The target is a carrier domain-containing protein from Streptomyces: MQKNAGAEATTLPWLQTTVREVLQLAESEEVAARTLRELAATSLQTVGVQYRILRESAVQVEMSELIGDTTVAELAALIDGRRQSAA

The starting antibody Fv, with heavy (HC) and light (LC) chains each numbered sequentially, is: VH: QVQLQQSGPRLVRPSQTLSLTCAISGDSISSSSAAWSWIRQSPSRGLEWLGRTFYDKKWFNDYAVSVKSRITVNPDTSRNQFTLQLNSVTPEDTALYYCARETNVLFAVVPLYFDYWGQGTLVTVSS VL: QSALTQPASVSGSPGQSITISCTGTSSDIGSYNFVNWYQQHPDKAPKVLLYEVSKRPSGVSSRFSGSKSGNTASLTISGLQAEDQADYHCSSFDLKTGTVFGGGTKLTVL

All structures and binding changes here are predicted by a computational model, and none is measured.

The first variant combines LC Phe34Trp with LC Lys96Thr and is predicted to be deleterious relative to the starting design, our baseline. It enlarges an aromatic ring in CDR-L1 and removes a positive charge from CDR-L3. Neither design can be placed reliably on the target, so no contacts explain the result.

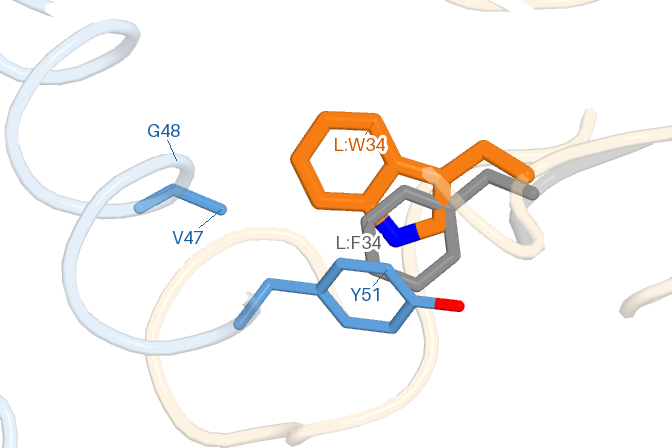
LC Phe34Trp, with the old binder overlaid on the new pose, the old side chain in gray, the new in orange, and target Val47, Gly48 and Tyr51 in blue. In every panel, a dashed line is a polar contact in that particular model; some don't hold up in repeat predictions, and the text doesn't count them.

Pairing LC Phe34Trp with HC Val105Arg, which puts a charge into CDR-H3, is also predicted to be deleterious. The pose remains uncertain. Tryptophan is common to both variants, but with a second mutation in each, it cannot be assigned the blame.

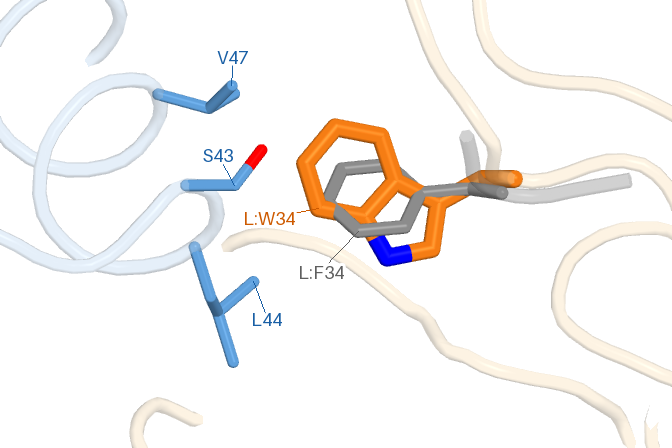
LC Phe34Trp beside target Ser43, Leu44 and Val47.

HC Ala108Met with LC Leu95Ser is predicted to be deleterious. A small CDR-H3 side chain grows longer and a hydrophobic CDR-L3 side chain turns polar, with no dependable pose to show which matters.

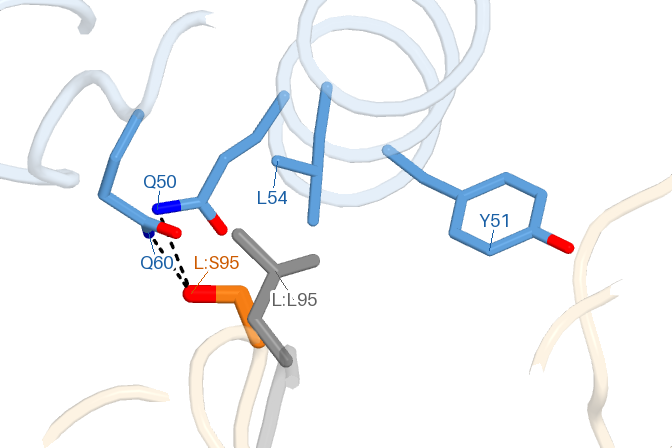
LC Leu95Ser with target Gln50, Tyr51, Leu54 and Gln60.

On its own, LC Tyr32Asn is predicted to be deleterious. Contacts cannot be assigned, but the result suggests that a small amide is a poor substitute for the large phenolic ring at this CDR-L1 position.

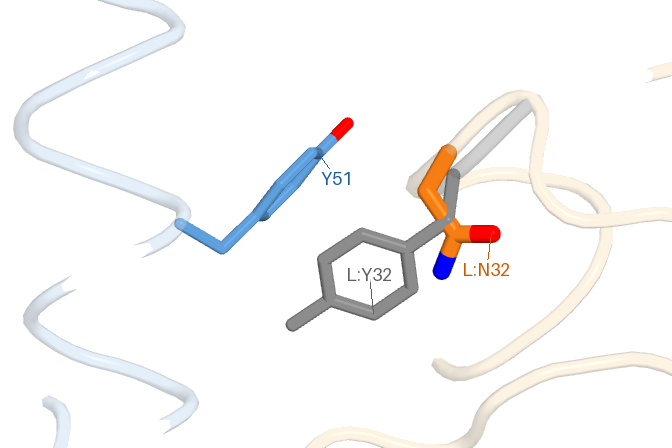
LC Tyr32Asn near target Tyr51, with the old binder overlaid on the new pose.

HC Lys57Asn, in CDR-H2, is predicted to be neutral, and the baseline stays. This variant can be placed on the target, although the asparagine makes no consistent contact with it.

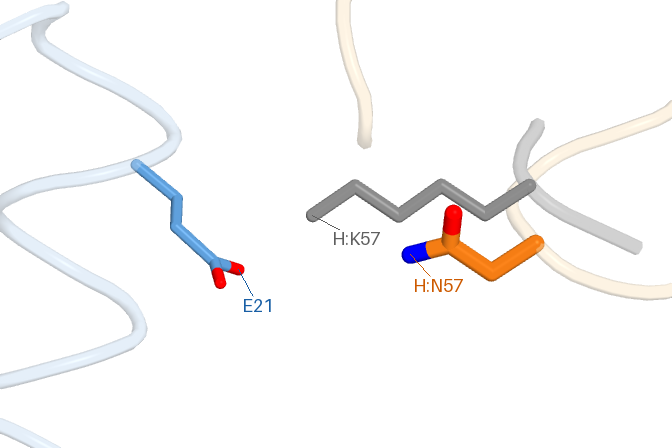
HC Lys57Asn and target Glu21.

Together, HC Phe54Gln and HC Ala108Leu are predicted to be neutral, so neither is kept. The leucine in CDR-H3 rests against target Leu44, Gln45 and Gly48 on a helix, while the glutamine in CDR-H2 only grazes target Arg55. A gain at one site might offset a loss at the other, or both might matter little.

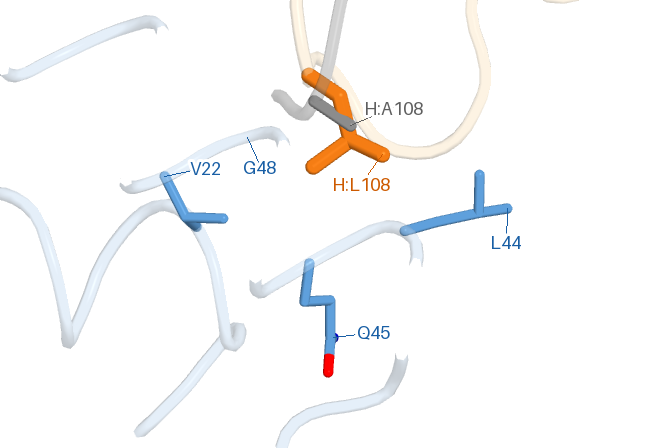
HC Ala108Leu among target Val22, Leu44, Gln45 and Gly48.

The single mutation HC Arg52Gln is predicted to be deleterious. It leaves this CDR-H2 position polar but gives up charge and reach, and there is no reliable pose to interpret.

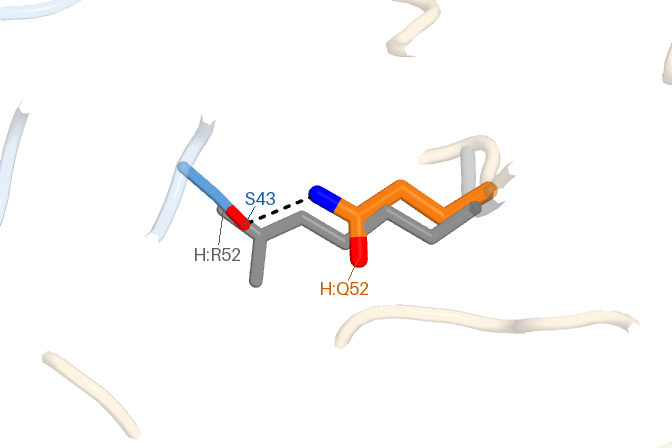
HC Arg52Gln near target Ser43, with the old binder overlaid on the new pose.

Introducing HC Asp56Trp and LC Leu95Tyr is predicted to be deleterious. Both add aromatic bulk, and the first also removes a negative charge from CDR-H2. The placement is too uncertain to reveal a cause.

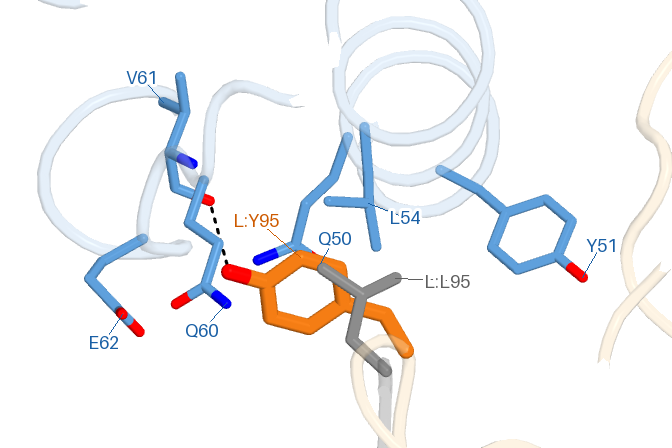
LC Leu95Tyr with target residues including Gln50, Tyr51, Leu54 and Gln60.

HC Arg52Leu is predicted to be deleterious, again without a trustworthy pose. Since both a polar and a hydrophobic replacement fare worse, arginine's length or its charged, hydrogen-bonding tip probably matters here.

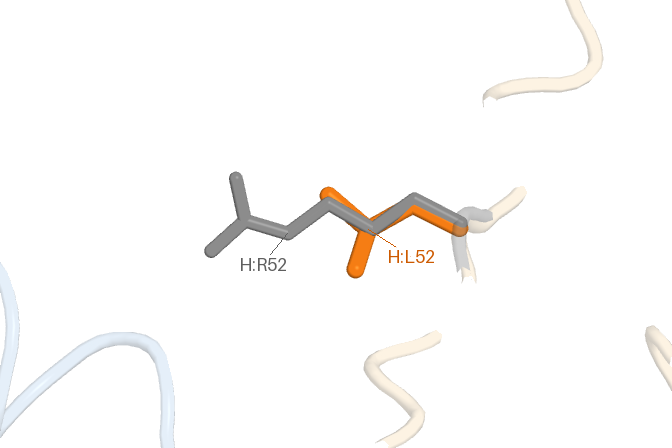
HC Arg52Leu, with the old binder overlaid on the new pose.

For HC Lys57His, the effect is predicted to be neutral, leaving the starting design as the baseline. Histidine is shorter than lysine and mostly uncharged at neutral pH, and here it makes only glancing contact with target Glu21.

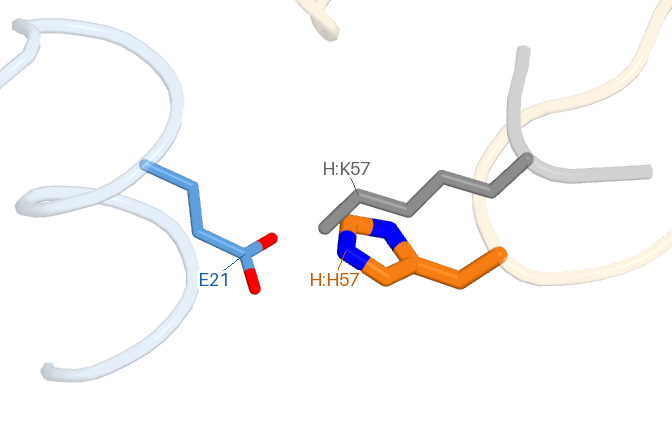
HC Lys57His and target Glu21.

HC Phe60Asn with HC Val105Leu is predicted to be beneficial, and this variant becomes the baseline. It has a defined pose, in which HC Leu105 of CDR-H3 lies against target Leu44 and HC Asn60 of CDR-H2 just brushes target Arg55. Leucine reaches farther than valine, which plausibly helps it cover a hydrophobic side chain on the target helix. The mutations arrive together, however, so the credit belongs to the pair.

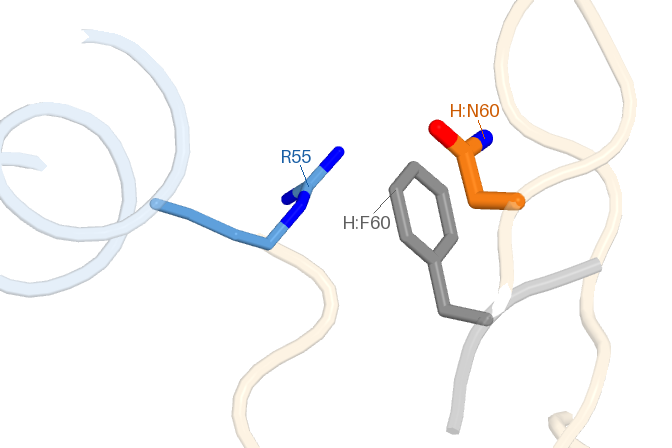
HC Phe60Asn and target Arg55.

Made on this new baseline, HC Val109Phe is predicted to be neutral and is not adopted. The valine in CDR-H3 only skims target Tyr51, and the phenylalanine does the same. The larger ring apparently finds no additional target surface to cover in this setting.

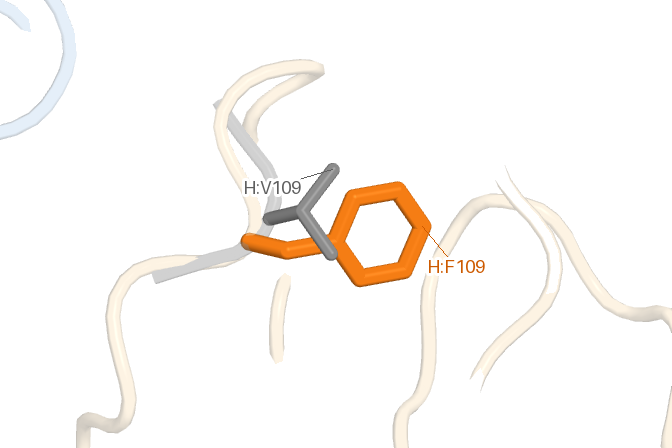
HC Val109Phe, with no target residue near enough to be drawn.

The combination of HC Lys57Asn and HC Val110Phe is predicted to be deleterious. In the baseline, HC Lys57 forms a salt bridge with target Glu21, though it also sits near the positive charge of target Arg52. Asparagine removes that repulsion but gives up the bridge, retaining only a faint contact with Glu21. Meanwhile, HC Val110 in CDR-H3 nestles against target Tyr51, whereas the phenylalanine merely grazes target Leu44. HC Phe54 picks up a contact with Tyr51, which seems not to compensate. The lost bridge, the lost valine contact or both could account for the result.

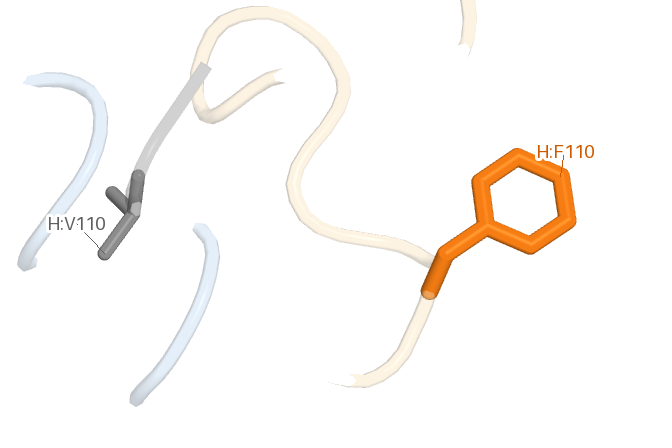
HC Val110Phe, with the old binder overlaid on the new pose.

When HC Lys57Asn is paired with HC Asn60Phe, which restores the starting residue, the variant is predicted to be deleterious. The salt bridge to target Glu21 disappears again, and HC Asn57 has no lasting contact with the target. HC Phe60 lies against target Arg55 more fully than the asparagine does, so more contact at one site does not ensure a better design. Both variants that remove the bridge from this baseline fare worse, which suggests that it is useful, although neither isolates it. Replacing the lysine is neutral in the starting design, so any value it has may depend on a settled pose.

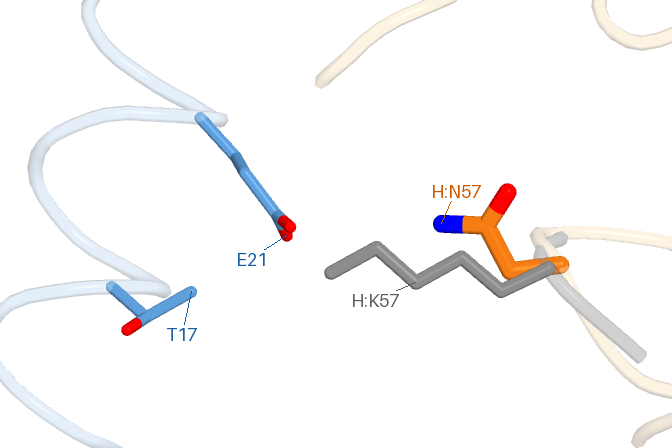
HC Lys57Asn with target Thr17 and Glu21.

LC Phe34Leu is predicted to be strongly beneficial and joins the baseline. The phenylalanine in CDR-L1 touches target Leu44 and Val47, while the leucine keeps only the contact with Leu44. Elsewhere, HC Lys57 is no longer close to the like charge of target Arg52. One reading is that a smaller hydrophobic side chain lets the antibody settle more comfortably against the helix. That would agree with the two deleterious variants carrying the larger tryptophan here, though the contacts alone do not explain so large a gain.

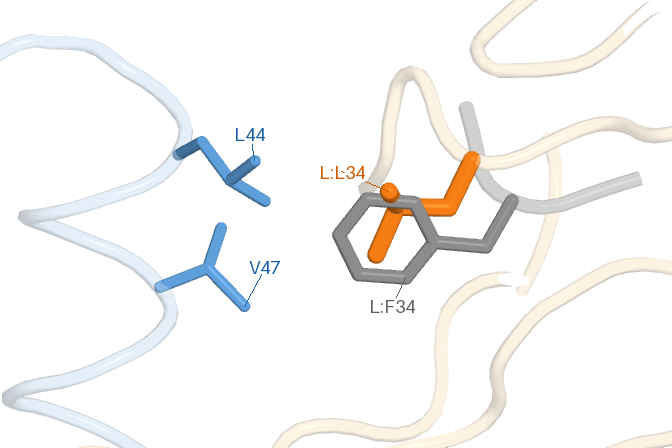
LC Phe34Leu beside target Leu44 and Val47.

Adding HC Asn104Ile and HC Val109Phe, both in CDR-H3, is predicted to be beneficial, and both are carried forward. Neither asparagine nor isoleucine at HC position 104 makes a persistent contact with the target. HC Val109 rests on target Tyr51 in this baseline, while the phenylalanine lies against target Arg52, whose long side chain and flat, charged tip can suit an aromatic ring. The gain comes even though HC Asp56 loses a salt bridge with target Arg52 and LC Tyr32 loses its packing against target Gln50. Since HC Val109Phe alone is neutral on the earlier baseline, the ring may need HC Ile104 or LC Leu34 to position it, or the isoleucine may help independently by shaping the loop.

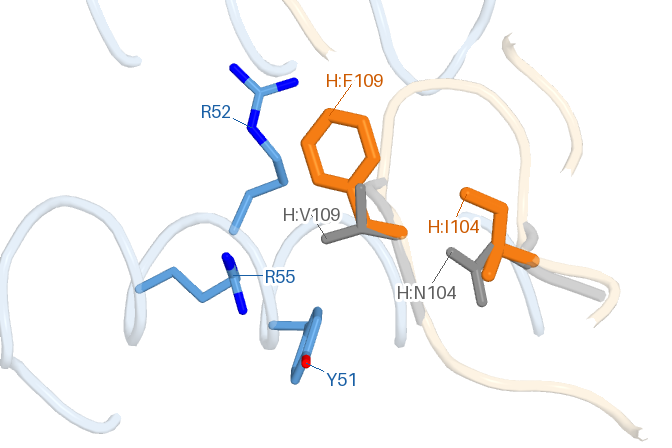
HC Val109Phe and HC Asn104Ile with target Tyr51, Arg52 and Arg55.

The best design overall carries HC Phe60Asn, HC Asn104Ile, HC Val105Leu, HC Val109Phe and LC Phe34Leu. It has a confidently modelled interface and is predicted to bind far better than the starting design.

Its sequence is: VH: QVQLQQSGPRLVRPSQTLSLTCAISGDSISSSSAAWSWIRQSPSRGLEWLGRTFYDKKWNNDYAVSVKSRITVNPDTSRNQFTLQLNSVTPEDTALYYCARETILLFAFVPLYFDYWGQGTLVTVSS VL: QSALTQPASVSGSPGQSITISCTGTSSDIGSYNLVNWYQQHPDKAPKVLLYEVSKRPSGVSSRFSGSKSGNTASLTISGLQAEDQADYHCSSFDLKTGTVFGGGTKLTVL

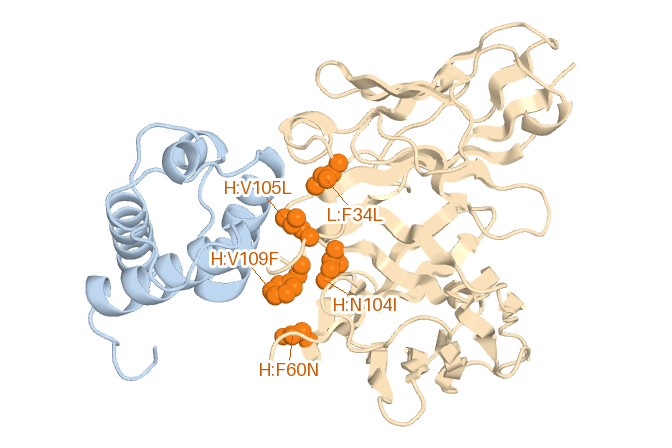
The final complex, with the target in pale blue, the binder in pale orange and the side chains that differ from the start as orange spheres.

Against this target, the predictions favor hydrophobic coverage of the helix face that presents Leu44, Val47, Gly48 and Tyr51. Target Leu44 is met by leucines at HC 105, HC 112 and LC 34, and the last of these gives the clearest lesson, since leucine there does far better than phenylalanine. Target Tyr51 is surrounded by HC Val110, HC Pro111, LC Phe93 and LC Leu95, which also reaches target Gln50, Leu54 and Gln60. The small HC Ala108 fits against target Val22 and Gly48.

Aromatic rings have their own places in the model. LC Tyr32 covers target Val47 and hydrogen-bonds to target Gln50. HC Phe107 lies on target Glu21 and Gln24 and makes a backbone hydrogen bond with target Arg52, while HC Phe109 and HC Phe54 rest on target Arg52 and Arg55, respectively. Among charged residues, the predictions favor keeping HC Lys57 opposite target Glu21, and keeping HC Arg52, which hydrogen-bonds to target Tyr51 despite lying near the positive target Arg55. The framework residue HC Asp62 forms a salt bridge with that same Arg55.

The predictions argue against replacing HC Arg52 with glutamine or leucine, or LC Tyr32 with asparagine. More tentatively, because these mutations come in pairs, they disfavor added aromatic bulk at LC 34, LC 95 and HC 110, a positive charge at HC 105 and a small polar residue at LC 95. At those positions, they favor medium-sized aliphatic side chains.